# Tuning a nanobody against a bacterial tetratricopeptide repeat protein

The target is a bacterial tetratricopeptide repeat protein, or possibly one domain of it: MDAGGIERVRNEGYLPKKEFQAWLAMGLARLSFVGKNWVEAEERFDTVVRLYPDSGVAAYSVYWRGVSRYKRTHNPADLSAVTGEFRLKYQESIWAKKASVWGD

The starting binder is a nanobody (VHH): QVQLQESGGGLVQAGGSLRLSCAVSGISLSSFAMYWYRQAPGKQRELVAIIFSDSPPLYADSAKGRFTISRDNTKNTVYLQMDNLKPEDTAVYYCNADRGTRSYWGQGTQVTVSS

The site is a mostly helical surface. Target arginines R69 and R72 lie along one side, and a loop carrying N75 leads into a helix with small residues (A77, S80, A81, G84), charged ones (D78, E85, R87) and the hydrophobic L88. The nanobody meets it with all three CDR loops and part of its framework. Residues are numbered sequentially along each chain, not by an antibody scheme.

Structures and binding changes alike come from computer modelling of the interface, and nothing here is measured. Each candidate is made from, and compared with, the best design so far, called the reference. All mutations are in the binder.

## The CDR2 tip

The first candidate is S55T, and its predicted affinity is lower. In the reference, binder S55 hydrogen-bonds to target E42, R69 and R72 and also rests against R69. Threonine keeps the hydroxyl but adds a methyl group, which may crowd this spot or turn the hydroxyl away from its partners. The model cannot place the mutant reliably, so that explanation is an inference from the old contacts. The starting design remains the reference.

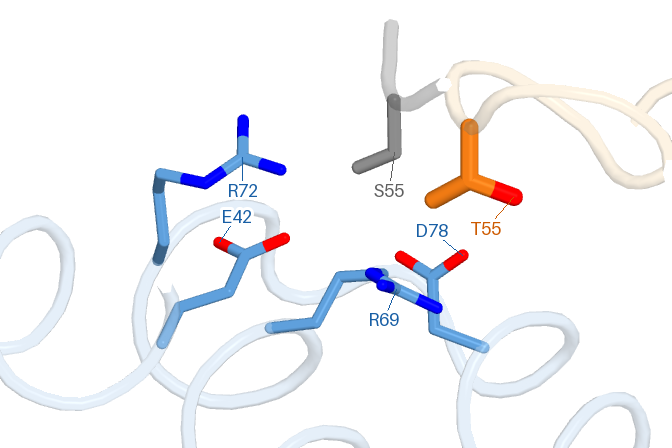
S55T beside target E42, R69, R72 and D78, with the old side chain in gray, the new one in orange and target residues in blue. Dashes in these pictures mark polar contacts in a single prediction; the description keeps to bonds found in a majority of the models.

With D54N, computed binding goes down. Binder D54 forms a salt bridge with target R72, but it also lies near the like charge of target D78. Asparagine has nearly the same shape and no charge, so it gives up the attraction and the repulsion together. No dependable pose emerges, and the likely reading is that the salt bridge is worth more than the repulsion costs. D54 stays.

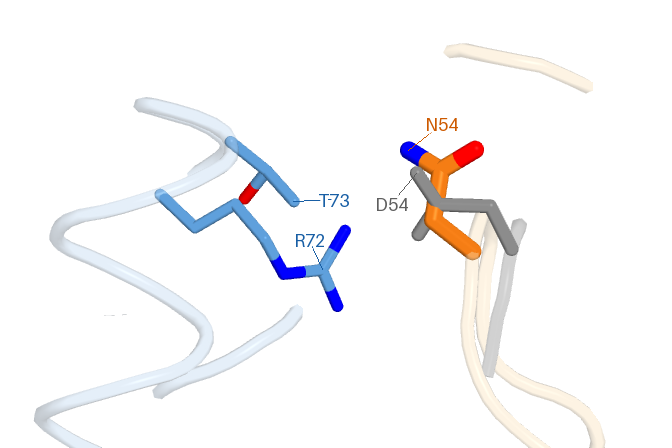
D54N with target R72 and T73.

Next comes S53T, for which predicted affinity is higher. Binder S53 only grazes target N75 and D78, whereas T53 makes a hydrogen bond to D78. Threonine's branched side chain has fewer comfortable orientations than serine's, and may hold the hydroxyl where the carboxylate can accept it. The same substitution thus has opposite effects at positions 53 and 55, plausibly because one serine has room to spare and the other is already closely engaged. This candidate becomes the reference.

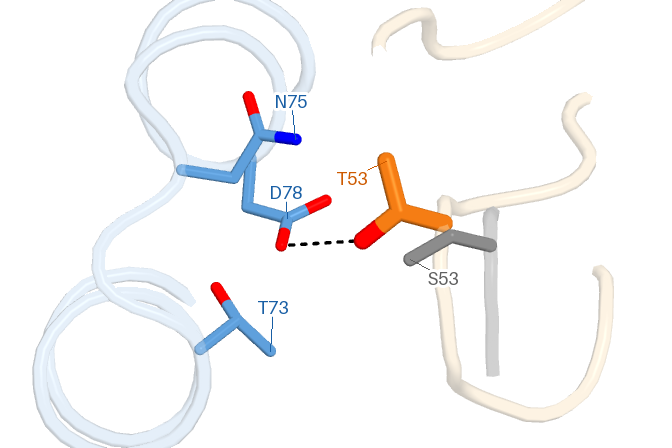
S53T with target T73, N75 and D78.

## The central contacts and the CDR1 edge

F52W+D98V sends computed binding sharply down. Binder F52 lies against target R69, A81 and E85, where a flat nonpolar ring suits the alanine and the hydrocarbon stems of the charged side chains. Binder D98, in CDR3, hydrogen-bonds to target S80. Tryptophan needs more room than phenylalanine, and valine cannot make that hydrogen bond. With both changed at once and no trustworthy structure to inspect, this candidate cannot apportion the loss. Neither mutation is kept.

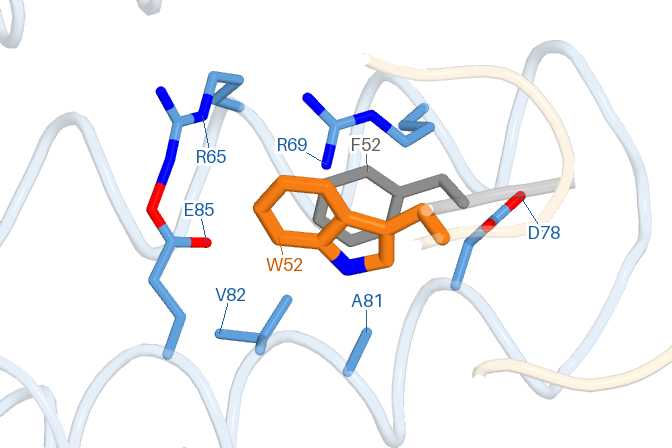
F52W with target R65, R69, D78, A81, V82 and E85.

S30G, in CDR1, leaves predicted affinity about the same. Although the backbone of binder S30 hydrogen-bonds to target N75 in the starting design, the residue only brushes N75 in the current reference. Glycine does likewise. Removing the side chain apparently takes away nothing the interface relies on, and the reference stands.

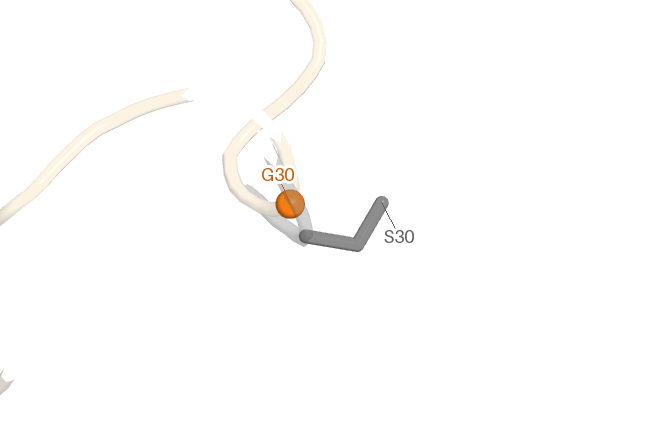
S30G, with no target residue near enough to be drawn.

Computed binding is also essentially unchanged for S30L. In place of serine's marginal contact, binder L30 has a hydrogen bond to target N75. That bond comes from the backbone, however, and the leucine side chain finds no target surface to cover. An extra hydrogen bond in a model need not bring an overall gain, and the mutation is not adopted.

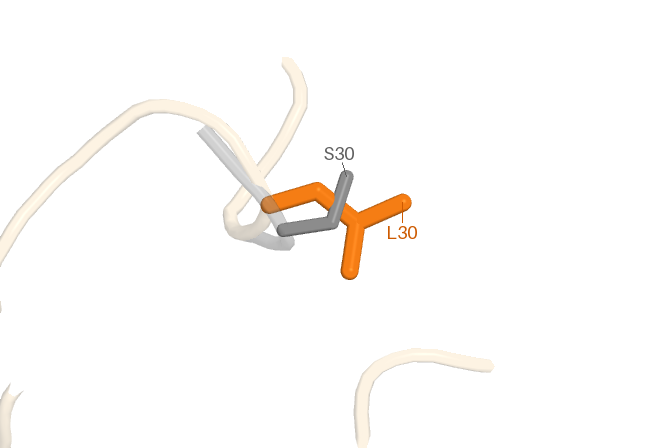
S30L, whose close-up has no target residue within range.

For F52P+D54R, predicted affinity is much lower. Proline takes away the ring that binder F52 sets against target R69, A81 and E85, and it restricts the loop's backbone. Binder D54 holds target R72 in this reference through both a salt bridge and a backbone hydrogen bond, so arginine there would bring positive charge up to positive charge. Either change could be damaging, and the model finds no convincing arrangement for the pair. The reference is retained.

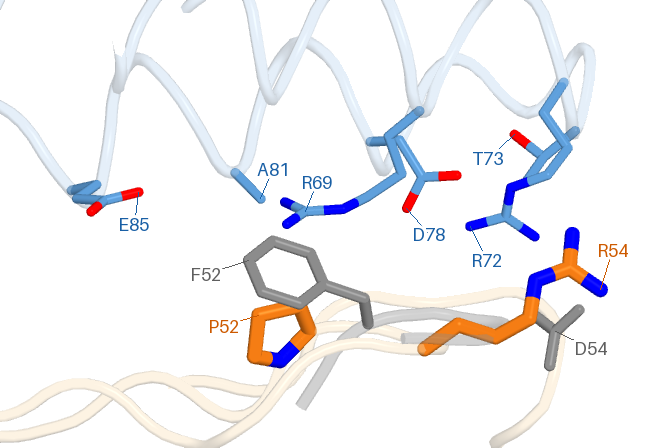
F52P+D54R with target R69, R72, T73, D78, A81 and E85.

S30N makes no appreciable difference to computed binding. Like leucine, binder N30 reaches target N75 through a backbone hydrogen bond, where serine makes only slight contact. Glycine, leucine and asparagine differ widely in size and polarity, yet all perform like serine. This suggests that the side chain at position 30 lies outside the working interface. S30 remains.

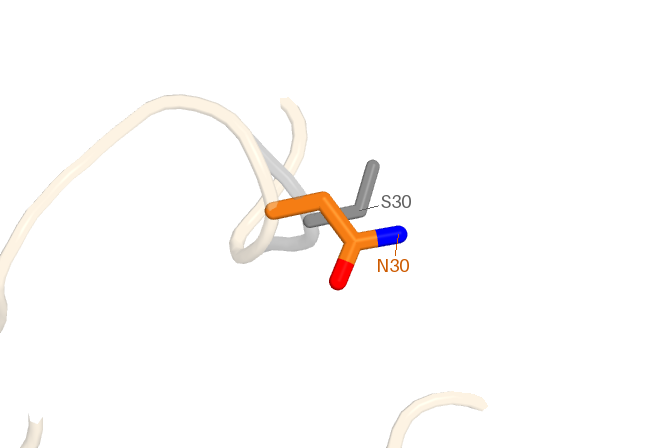
S30N, again without a target residue close enough to show.

With S31E+D98V, computed binding goes up. Binder S31 is only loosely in touch with target N75 and A77, while E31 makes a backbone hydrogen bond to N75. At position 98, the hydrogen bond to target S80 is lost, and valine merely skims target A77, S80 and D104. Contacts also appear at unmutated positions: binder A33 settles against target A77, and binder R99 gains a hydrogen bond to N75 and packing against P76.

The benefit may therefore come from CDR1 and CDR3 seating more closely around this corner of the target, though neither mutation can be credited alone. Since D98V is tolerated here, suspicion for the earlier F52W+D98V loss shifts toward the tryptophan. Both S31E and D98V enter the reference.

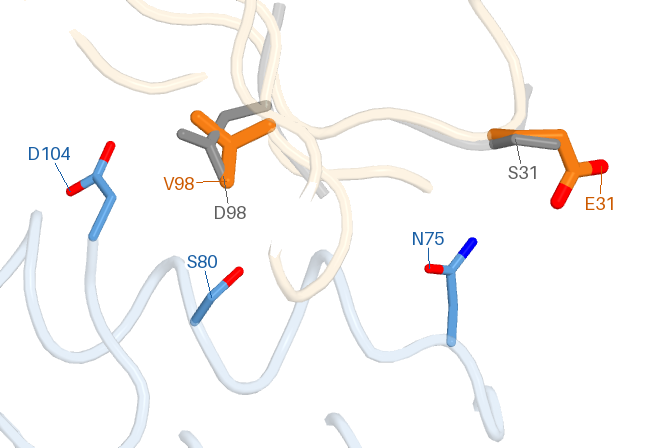
S31E+D98V with target N75, S80 and D104.

## The surface around target A81, E85 and L88

Predicted affinity is far lower for F52Y. This single mutation adds only a hydroxyl to the binder ring that contacts target R69, A81 and E85, yet the complex can no longer be modelled with any certainty. Perhaps the ring fits too closely to take another atom, or the hydroxyl would be buried without a suitable partner. Being aromatic is evidently not enough at this position, and F52 stays.

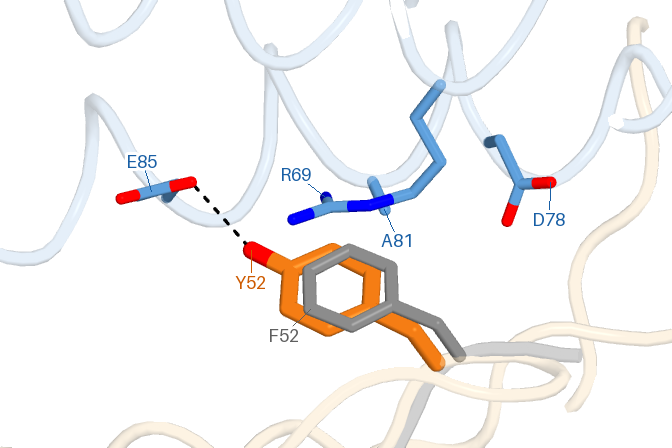
F52Y with target R69, D78, A81 and E85.

The candidate F52I+D54L takes computed binding steeply down. Isoleucine keeps binder position 52 nonpolar but trades the flat ring against target R69, A81 and E85 for a shorter, branched shape. Leucine at position 54 cannot form the salt bridge with target R72. There is no reliable pose, and the effects cannot be separated, although the result agrees with the single mutations already tried at both positions. The pair is discarded.

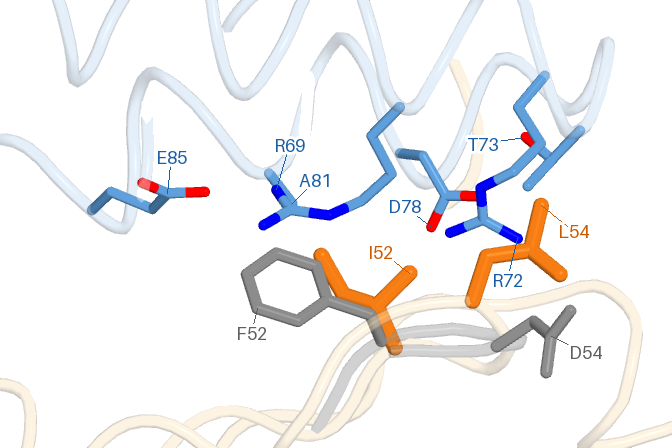
F52I+D54L laid onto the reference pose, with target R69, R72, T73, D78, A81 and E85.

L58Y+R99S gives a much lower predicted affinity. In the reference, binder L58 leans on target E85, while binder R99 hydrogen-bonds to target N75 and lies along P76 and A77. Serine is probably too short to replace arginine's contacts, and tyrosine may be too bulky beside E85. The model leaves the placement unresolved, so either mutation or both could be responsible. The reference does not change.

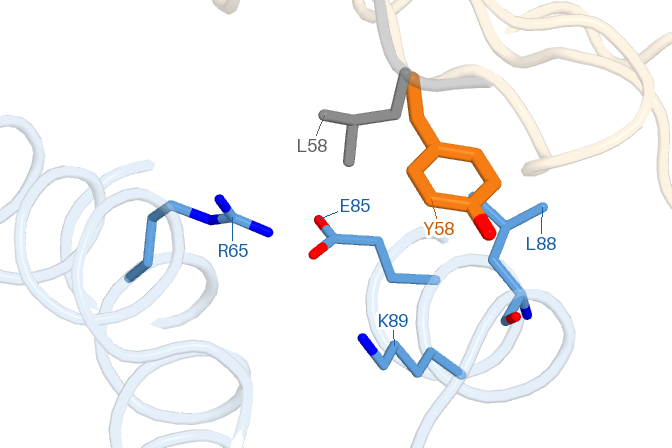
L58Y from the L58Y+R99S candidate, laid onto the reference pose, with target R65, E85, L88 and K89.

With L58S, computed binding goes up by a large margin. Leucine offers target E85 only nonpolar contact, whereas binder S58 forms a hydrogen bond with it. Elsewhere, binder E31 adds a hydrogen bond to target N75 beyond its backbone one. A small hydroxyl-bearing side chain plausibly suits the glutamate better, satisfying its carboxylate instead of shielding it from water. Tyrosine also has a hydroxyl, but carries it much farther from the backbone and was tested only alongside R99S. L58S is carried into the new reference.

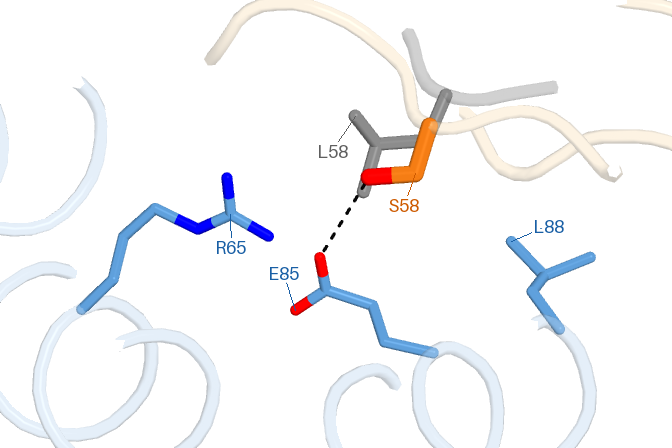
L58S with target R65, E85 and L88.

Predicted affinity is markedly lower after I50Y. Binder I50 fits against target G84, E85 and L88, where glycine's lack of a side chain lets the binder come close to the helix. A long, rigid tyrosine probably cannot fit the same space, though the model offers no firm pose to confirm a clash. Isoleucine is kept.

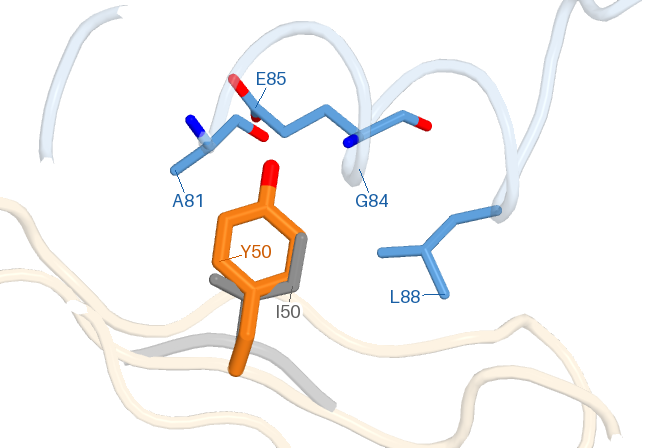
I50Y laid onto the reference pose, with target A81, G84, E85 and L88.

For Y59L, computed binding holds roughly steady. Binder Y59 has only glancing contact with target L88, and the same is true of leucine. Although it neighbours the influential position 58, this side chain seems to contribute little to the interface. The reference keeps its tyrosine.

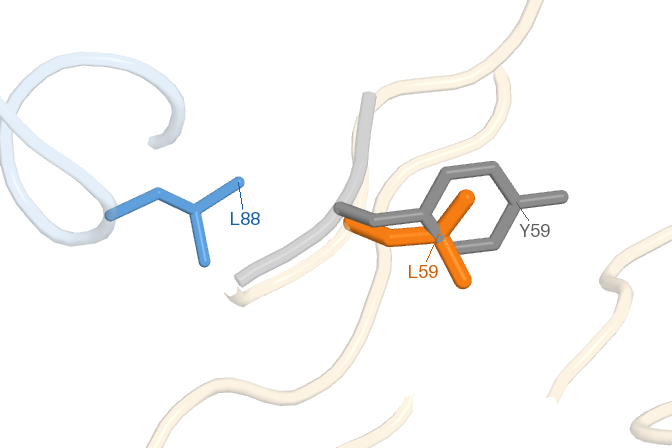
Y59L with target L88.

F32I+F52W brings a large drop in predicted affinity. Binder F32 hardly reaches target A77, though it could help support the shape of CDR1. Tryptophan again enlarges the binder ring that meets target R69, A81 and E85, and again no credible pose results. F52W is the likelier cause given the other results at that position, but F32I is never tested alone and cannot be cleared. Neither is adopted.

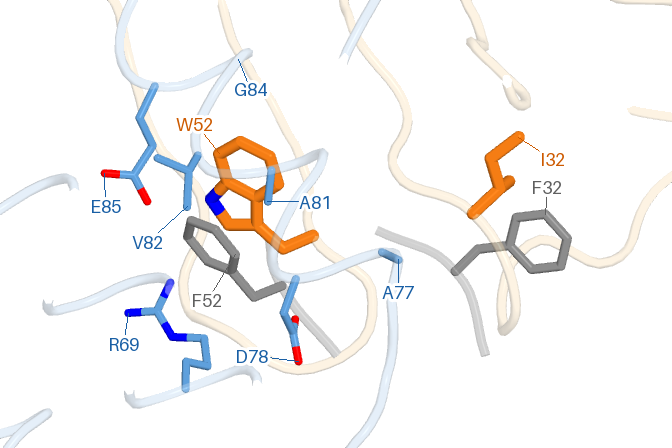
F32I+F52W with target R69, A77, D78, A81, V82, G84 and E85.

## The whole interface

The best design carries S31E+S53T+L58S+D98V. Its predicted affinity is much higher than that of the starting nanobody, and the model has moderate confidence in its interface.

Its sequence is: QVQLQESGGGLVQAGGSLRLSCAVSGISLSEFAMYWYRQAPGKQRELVAIIFTDSPPSYADSAKGRFTISRDNTKNTVYLQMDNLKPEDTAVYYCNAVRGTRSYWGQGTQVTVSS

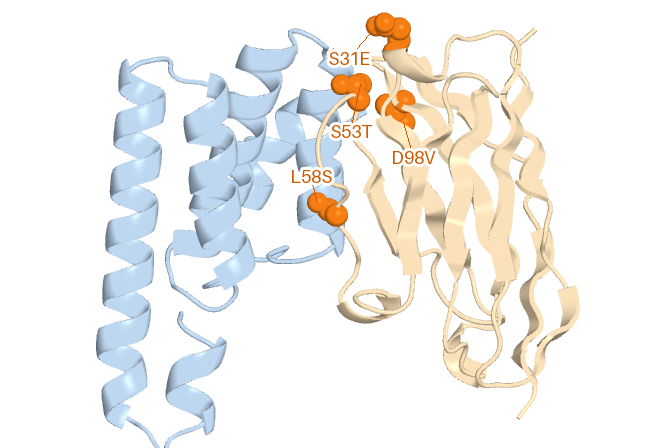
The whole final complex, with the target in pale blue, the binder in pale orange and side chains that differ from the start as orange spheres.

The predictions favor a closely fitted nonpolar core, with binder F52 against target R69, A81 and E85, and binder I50 against target G84, E85 and L88. Around that core they favor short polar side chains matched to the target's charges: S55 for E42, R69 and R72, a negative D54 for R72, T53 for D78, and S58 for E85.

At the target's N75 to A77 corner, the favored arrangement has binder E31 and R99 hydrogen-bonding to N75, with R99 and A33 supplying packing. E31 and V98 are supported only as a pair. Binder Y35 on target A81, Y37 on R87, and L47 on G84 and L88 complete the modelled interface, but their preferences are untested.

The predictions argue against replacing F52, adding bulk at binder positions 50 or 55, or removing the charge at 54, and more tentatively against shortening R99. The substitutions tried at 30 and 59 make little difference. What this target appears to want is a snug core, bordered by polar groups that reach their partners without crowding them.